Substitutions in a nanobody modelled against ribosomal RNA small subunit methyltransferase G

The target was ribosomal RNA small subunit methyltransferase G from Thioalkalivibrio, and the binder was a 112-residue nanobody. Every structure and binding outcome described here came from computation, and none was measured.

Target sequence: MPEPTAAALTAACAARGVDPAWIPGVVRYLELLERWNRVHNLTAVKGAQAMLDRHVVDSLTLLPWLHGDRVLDVGSGAGLPGLVLALADRKREYLLVDAAAKRVRFLRAAIAALALPHVTAVHARIEDLRPERGFATVVSRAFAAPPEFVRRAGHRVEPGGRMLAMLGQPGAAHTALPEGWSYRDIVPVSIPGSAASRHIAIIEREIA

Starting nanobody: EVQLVESGGGLVQAGGSLRLSCVASGIILGENLLAWYRQPPGNERDWVATIVKSLKVYADSVKGRFTVSRDNAKNTLYLQMNSLEPEDTATYYCWDFDNDIWGQGTLVTVSS

Predicted complex (target, then binder):
Amino acid sequence: MPEPTAAALTAACAARGVDPAWIPGVVRYLELLERWNRVHNLTAVKGAQAMLDRHVVDSLTLLPWLHGDRVLDVGSGAGLPGLVLALADRKREYLLVDAAAKRVRFLRAAIAALALPHVTAVHARIEDLRPERGFATVVSRAFAAPPEFVRRAGHRVEPGGRMLAMLGQPGAAHTALPEGWSYRDIVPVSIPGSAASRHIAIIEREIA
Amino acid sequence: EVQLVESGGGLVQAGGSLRLSCVASGIILGENLLAWYRQPPGNERDWVATIVKSLKVYADSVKGRFTVSRDNAKNTLYLQMNSLEPEDTATYYCWDFDNDIWGQGTLVTVSS
């Protein structure tokens, strides 16, 4: 199968309203992901334009909800959403965590190729990650249920910080959260050219 | 030729300390993701510690007793092992995750 040209991907990004300043990085990320995916099956989504819609545009919907100076992406996989967010946001520090070596090798290759000094990828389980400071924002595509996301990674969120869960169905976001946590909002998201139901659950850790 | 060479192992009494070194040649360790593993006699290789940039992560069994560090000027990864226990007896290996290269190992024996 021929790969789309960089010019075709650039036009596709522009058609979806991707900020022009981010497009060169997004195009390179898509090219790299597609090449690695042929060998390592990093994502079930095939083809650069499908990856643009289902991965890049979807991840970028989190940008308005980022808080503070440090973002943790748990189970980052192909860098979703954290690497994509970092392409658009050079102001925050990003830590991408995945327990699978092949995924971390991709992340580290991508960080180098995309020149992202504000991003670090680490091969670890979230349970083993013991940083000195918590994170103001924790993101993940790895969890289907917000209470499980909080139980597995909430200990890495600083007081007053938040977790952003990317959901396909809003019903999952109505489940009870552990003590000390609350839903700030459940935001419906529209992806251009897609009828798929997408939501962001914004979960906040109480100050105290 | 690219290789990692561990040293600093030996026989030590329980409660003692050792400092392991892993010197790289043919590659630059730099900011690579680097790890220590250990293989107790008759057992599989177990993860001990990882360092990437300034982030350090430890197995529960060694947390508070072991410290991983690197010296880029000497192209060397270190493992400082304090309060050693007989259960720490193993061959210790360094791993450069980015290059997927292992050292030959250095034996640590902790006697009671």

Residues are numbered sequentially along each chain, without an antibody numbering scheme. In the starting model, Phe97 of the binder's CDR3 loop lay against target Ala101, Val104, Arg105, Arg108 and His123, while binder Asp98 and Asp100 formed salt bridges with target Arg108 and Arg105, respectively. In CDR1, Leu33 touched target Arg108, Val122 and His123, and the backbone of binder Glu31 hydrogen-bonded to that same arginine.

CDR2 covered the target's strands and adjoining loops. Its Val52 met target Thr120 and Val122, its Leu55 met target Leu95 and Val122, its Val57 met target Leu129, and its Lys53 hydrogen-bonded to the target backbone at Pro117 and Val119. From the framework, Trp47 and Lys63 reached target Asp128 and Arg130. Each design was built from, and compared with, the best one so far, called the reference.

1. Leu33Ile in the binder's CDR1 made computed binding go down sharply. Leucine had rested against target Arg108, Val122 and His123, whereas the isoleucine variant could not be placed reliably. The two side chains are equal in size, so branching closer to the backbone may have spoiled the fit.

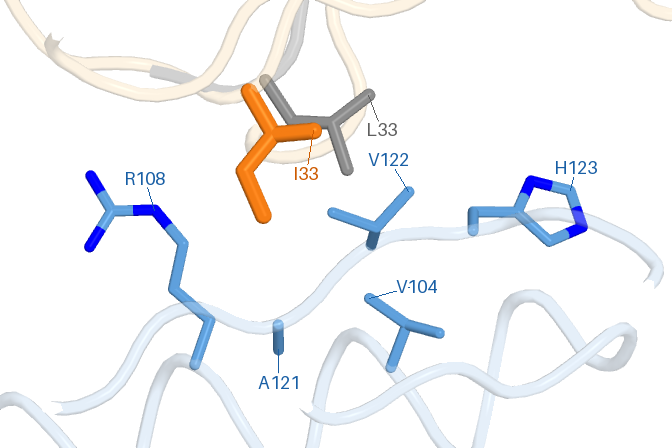
Leu33Ile near target Arg108, Val122 and His123, with the old side chain gray, the new one orange and target residues blue. Throughout, dashed lines are the polar contacts of just the one model drawn; some don't hold up in repeat predictions, and the text doesn't count them.

2. Leu29Ile and Gly30Ser, made together in CDR1, were predicted to be beneficial. Neither position touched the target consistently before or after, so their contacts did not explain the gain. Serine is less flexible than glycine and might have steadied the loop, but neither substitution was tried alone. Both were carried forward in the new reference.

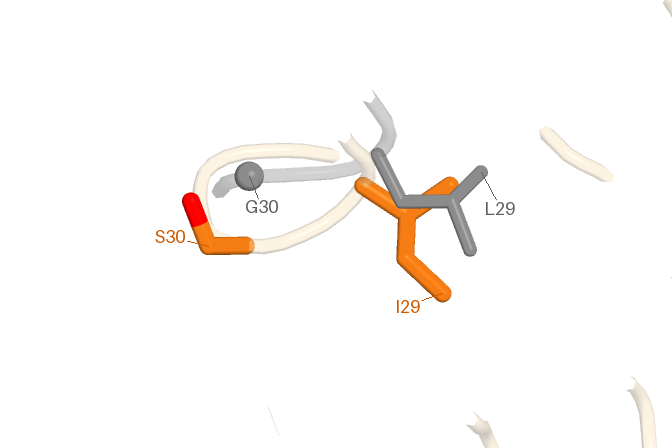
Leu29Ile and Gly30Ser, with no target residue close enough to be drawn.

3. With Leu33Tyr, the nanobody was predicted to bind much more weakly. No dependable arrangement of the complex emerged. The space that leucine filled beside target Val122 and His123 was possibly too tight for a rigid aromatic ring.

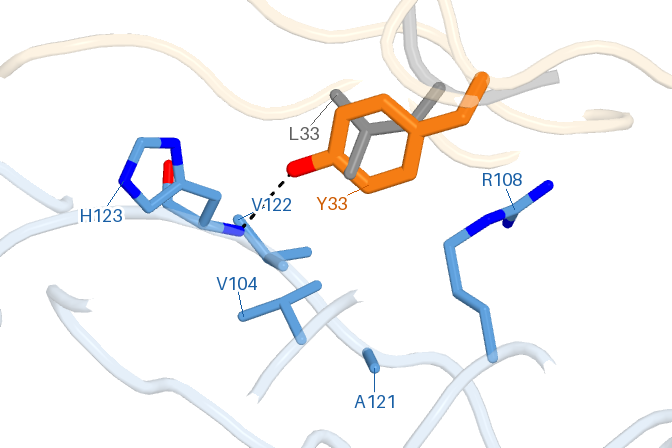
Leu33Tyr beside target Val104, Arg108, Val122 and His123.

4. Leu33Glu gave a far lower predicted affinity, and the binder's position became uncertain. Although target Arg108 offered a positive charge nearby, leucine had also covered the nonpolar target Val122. Burying a carboxylate there probably cost more than any charge pairing could repay.

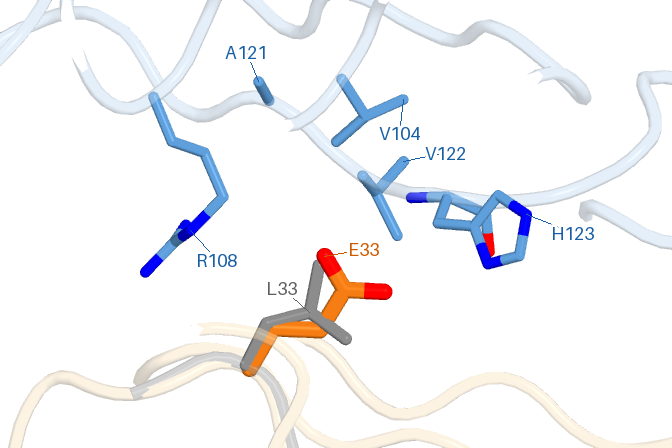
Leu33Glu laid onto the earlier design's pose, near target Arg108, Val122 and His123.

5. The design combining Lys53Arg in CDR2 with Phe97Leu in CDR3 ranked far worse. In the reference, the lysine hydrogen-bonded to target Thr120 and the backbone of Pro117 and Val119, while the phenylalanine spanned the target helix and His123. The variant yielded no trustworthy complex. A bulkier charged group, the loss of the ring, or both could have been responsible.

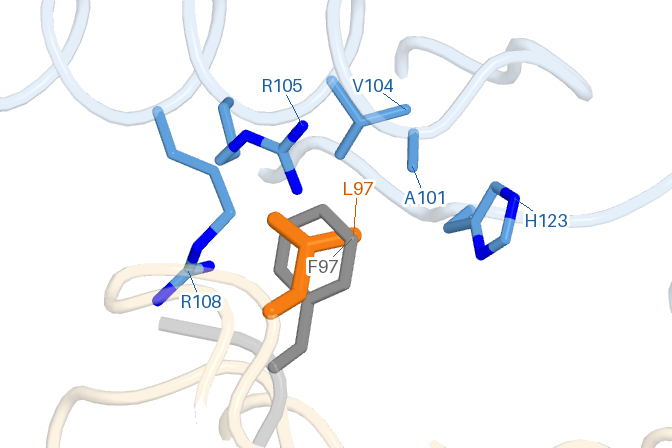
Phe97Leu among target Ala101, Val104, Arg105, Arg108 and His123.

6. Leu55Gln in CDR2 was predicted to be strongly deleterious. Leucine had covered target Leu95 and Val122, a hydrophobic patch on the strands. Where glutamine would sit was unresolved, but its polar amide would presumably shed water there without finding good hydrogen-bond partners.

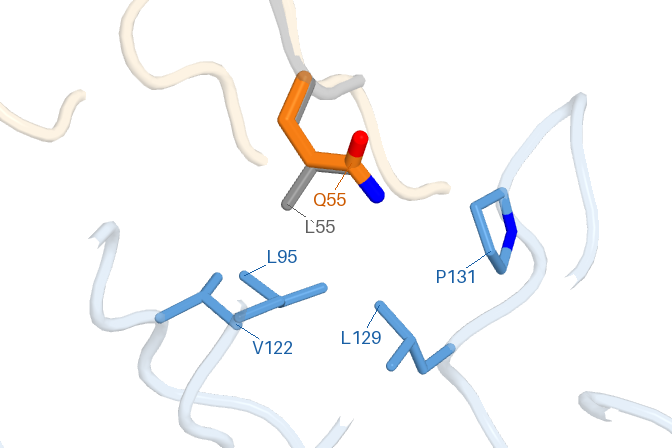
Leu55Gln overlaid on the earlier design's pose, with target Leu95, Val122, Leu129 and Pro131.

7. Glu31Thr together with Lys53Leu sent computed binding steeply down, leaving no well-defined complex. Binder Glu31 had bonded to target Arg108 through its backbone, which threonine could in principle also do. Leucine, however, could not replace lysine's side-chain hydrogen bonds around target Pro117 and Val119. That loss was a plausible cause, though the pair did not isolate it.

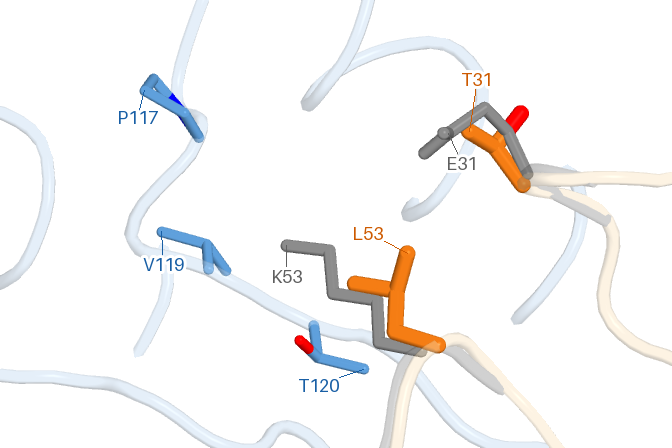
Lys53Leu and Glu31Thr laid onto the earlier design's pose, with target Pro117, Val119 and Thr120.

8. Predicted affinity was much lower with Glu31Pro and Phe97Ser, and the model could not settle on a placement. Proline restricts the backbone and may have disturbed the hydrogen bond to target Arg108. Serine offered little to replace the ring that had lain along the target helix. Either change could have accounted for the result.

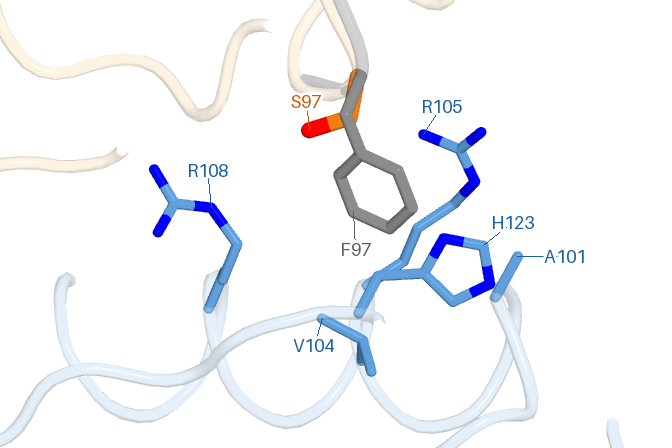
Phe97Ser superimposed on the earlier design's pose, near target Val104, Arg105, Arg108 and His123.

9. The design carrying Val57Ile in CDR2 was predicted to bind more tightly. Both side chains contacted target Leu129, so the likely benefit was that isoleucine's extra carbon filled out an existing hydrophobic contact. Binder Leu55 also reached target Leu129 in this model. The design became the reference, now holding Leu29Ile, Gly30Ser and Val57Ile.

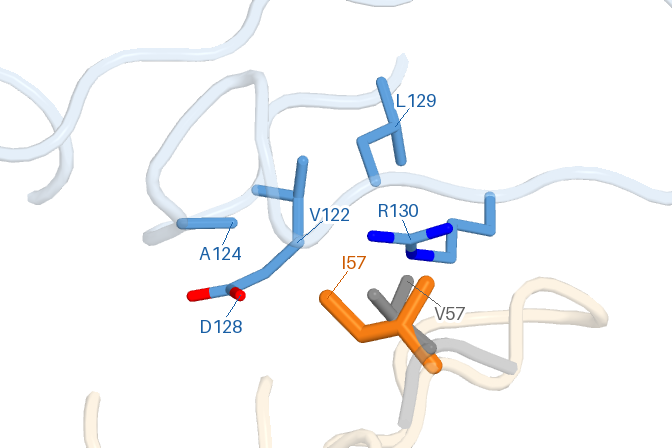
Val57Ile near target Val122, Ala124, Asp128, Leu129 and Arg130.

10. Ile28Thr combined with the reversion Ile57Val ranked worse. Binder position 28 had no persistent target contact with either residue, and valine still touched target Leu129. The decline was consistent with giving back the gain of design 9, while the separate effect of Ile28Thr remained unknown.

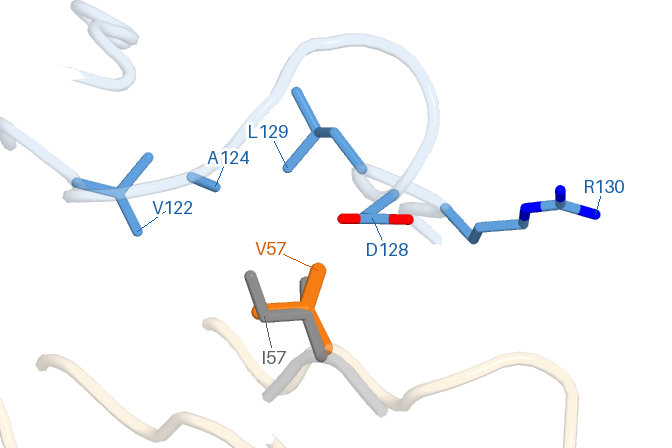
Ile57Val beside target Ala124, Asp128, Leu129 and Arg130.

11. Leu33Glu, now made on the reference containing Ile57, was predicted to be strongly deleterious. This time the complex could be interpreted: glutamate lay against target Val122 and His123 and hydrogen-bonded to the latter's backbone, but leucine's contact with target Arg108 was gone. The new bond apparently did not make up for that loss and for placing a charge on a partly nonpolar surface.

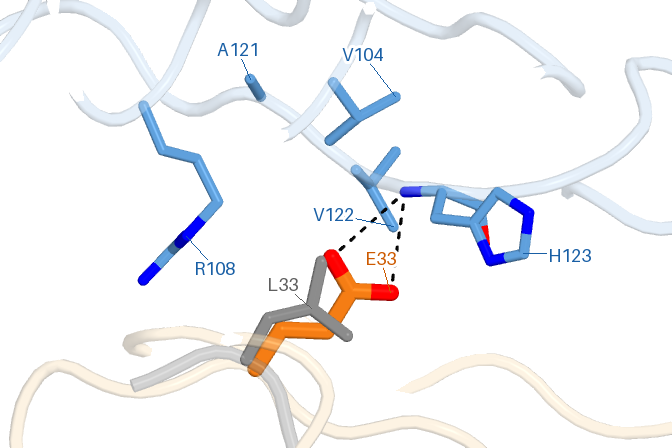
Leu33Glu with target Val104, Arg108, Ala121, Val122 and His123.

12. When Leu33Glu was paired with Asn99Ser in CDR3, computed binding went far down. Binder Asn99 had made no lasting contact with the target, and the variant's own contacts could not be assigned reliably. Since Leu33Glu alone had caused a large drop, it was probably sufficient here, and serine brought no evident rescue.

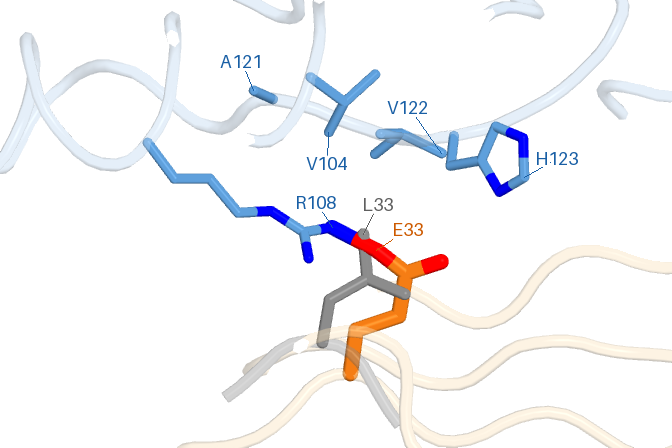
Leu33Glu near target Arg108, Val122 and His123.

13. A nanobody with Glu31Gly and Val52Asp was predicted to bind far more weakly. Its placement was unreliable, so any explanation rested on the reference. There, binder Val52 sat against target Thr120 and Val122, an unpromising place for a charge, and glycine could have loosened the stretch of backbone that bonded to target Arg108. The two effects could not be separated.

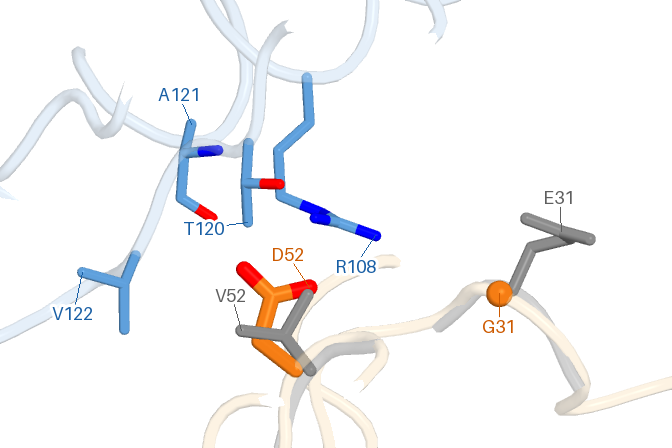
Val52Asp and Glu31Gly laid onto the earlier design's pose, with target Arg108, Thr120, Ala121 and Val122.

14. Leu33Thr made predicted affinity much lower and left the binding mode undetermined. Threonine is shorter and more polar than leucine and, like isoleucine, branches next to the backbone. Taken with the isoleucine, tyrosine and glutamate variants, this suggested that the site by target Arg108, Val122 and His123 depended on leucine's shape as well as its hydrophobicity.

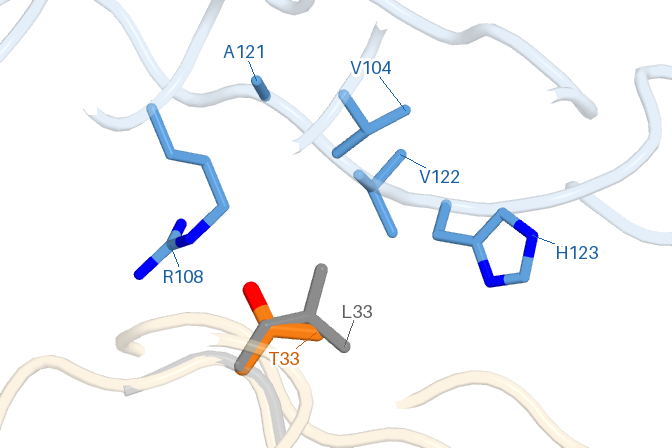
Leu33Thr overlaid on the earlier design's pose, near target Arg108, Val122 and His123.

15. Computed binding went down with Leu55Trp. Leucine had contacted target Leu95, Val122 and Leu129. Tryptophan kept target Leu95, reached target Arg70, Glu93, Thr120 and Phe135, and hydrogen-bonded to that threonine. Meanwhile, binder Val52 lost touch with target Val122, and binder Lys53 lost its hydrogen bond to target Thr120. The large ring seemed to gain its new partners at the expense of the snug fit of CDR2.

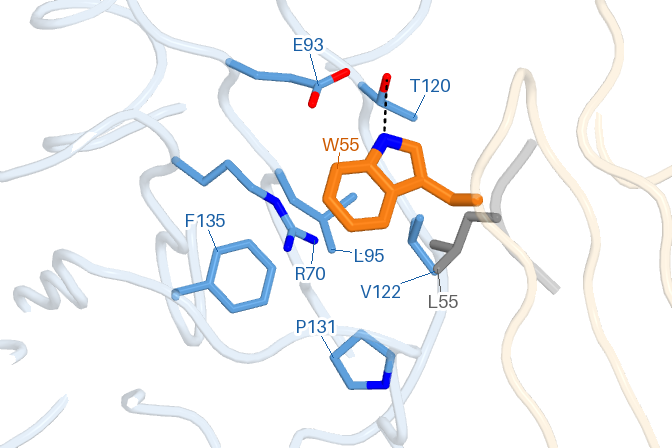
Leu55Trp among target Arg70, Glu93, Leu95, Thr120, Val122 and Phe135.

16. Val52Gln with Asp98Gln ranked far worse and gave no credible model of the complex. The first put a longer, polar side chain where valine had met target Thr120 and Val122. The second removed the charge that paired with target Arg108. Both were plausible liabilities, and neither was tested alone.

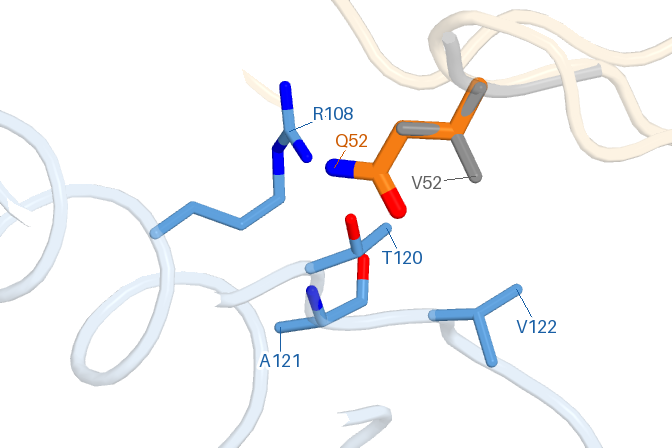
Val52Gln superimposed on the earlier design's pose, with target Arg108, Thr120, Ala121 and Val122.

17. Leu55Glu and Phe97Leu together were predicted to be highly deleterious. Glutamate retained target Leu95 but lost target Val122 and Leu129, and binder Val52 also parted from that valine. Binder Leu97 preserved most of phenylalanine's contacts, including the backbone hydrogen bond to target Arg105, but no longer reached target Arg108. A new contact between binder Trp95 and target Ala101 evidently did not compensate. Thinner coverage at either site could have contributed.

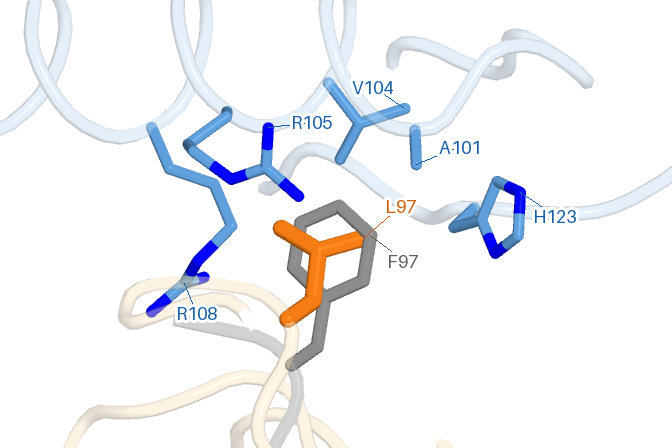
Phe97Leu beside target Ala101, Val104, Arg105, Arg108 and His123.

The best overall was design 9, which carried Leu29Ile, Gly30Ser and Val57Ile and ranked far better than the starting nanobody. Its confidently modelled interface kept the main loop contacts of the start. It also included a salt bridge from binder Asp60 to target Arg130 and a contact between binder Trp95 and target His123, while the framework contacts of Trp47 and Lys63 were no longer seen.

Final nanobody: EVQLVESGGGLVQAGGSLRLSCVASGIIISENLLAWYRQPPGNERDWVATIVKSLKIYADSVKGRFTVSRDNAKNTLYLQMNSLEPEDTATYYCWDFDNDIWGQGTLVTVSS

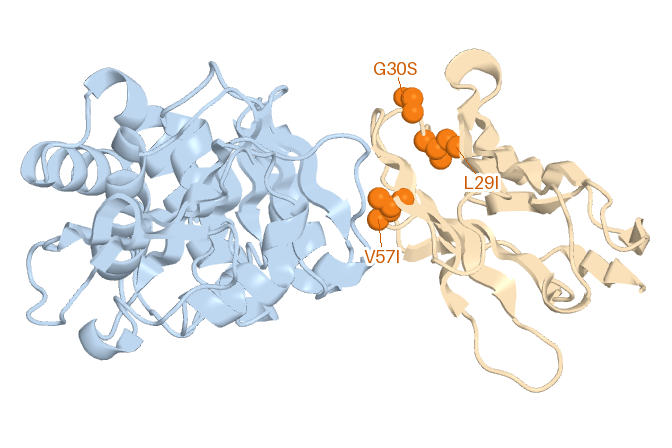
The whole final complex, with the target pale blue, the binder pale orange and the side chains from Leu29Ile, Gly30Ser and Val57Ile as orange spheres.

For this target, the predictions favored closely fitted aliphatic side chains over the surface around target Leu95, Val122, His123 and Leu129. The clearest evidence came from single substitutions in the binder: leucine was preferred to every alternative tried at positions 33 and 55, and isoleucine was preferred to valine at 57. Binder Ile29 and Ser30 were favored as a pair, despite making no steady contact.

The favored models also kept a compact nonpolar residue at binder position 52, a lysine at 53 to donate hydrogen bonds to the target backbone, and an aromatic ring at 97 along the target helix. Binder Asp98 and Asp100 matched target Arg108 and Arg105, with the backbone of binder Glu31 also holding the former. These preferences were less certain, because those positions were changed only in pairs or, for binder Asp100, not at all. The predictions argued against putting polar or charged groups on the hydrophobic patch, and against swapping its well-fitted leucines for large rings, even when the replacement made a new hydrogen bond.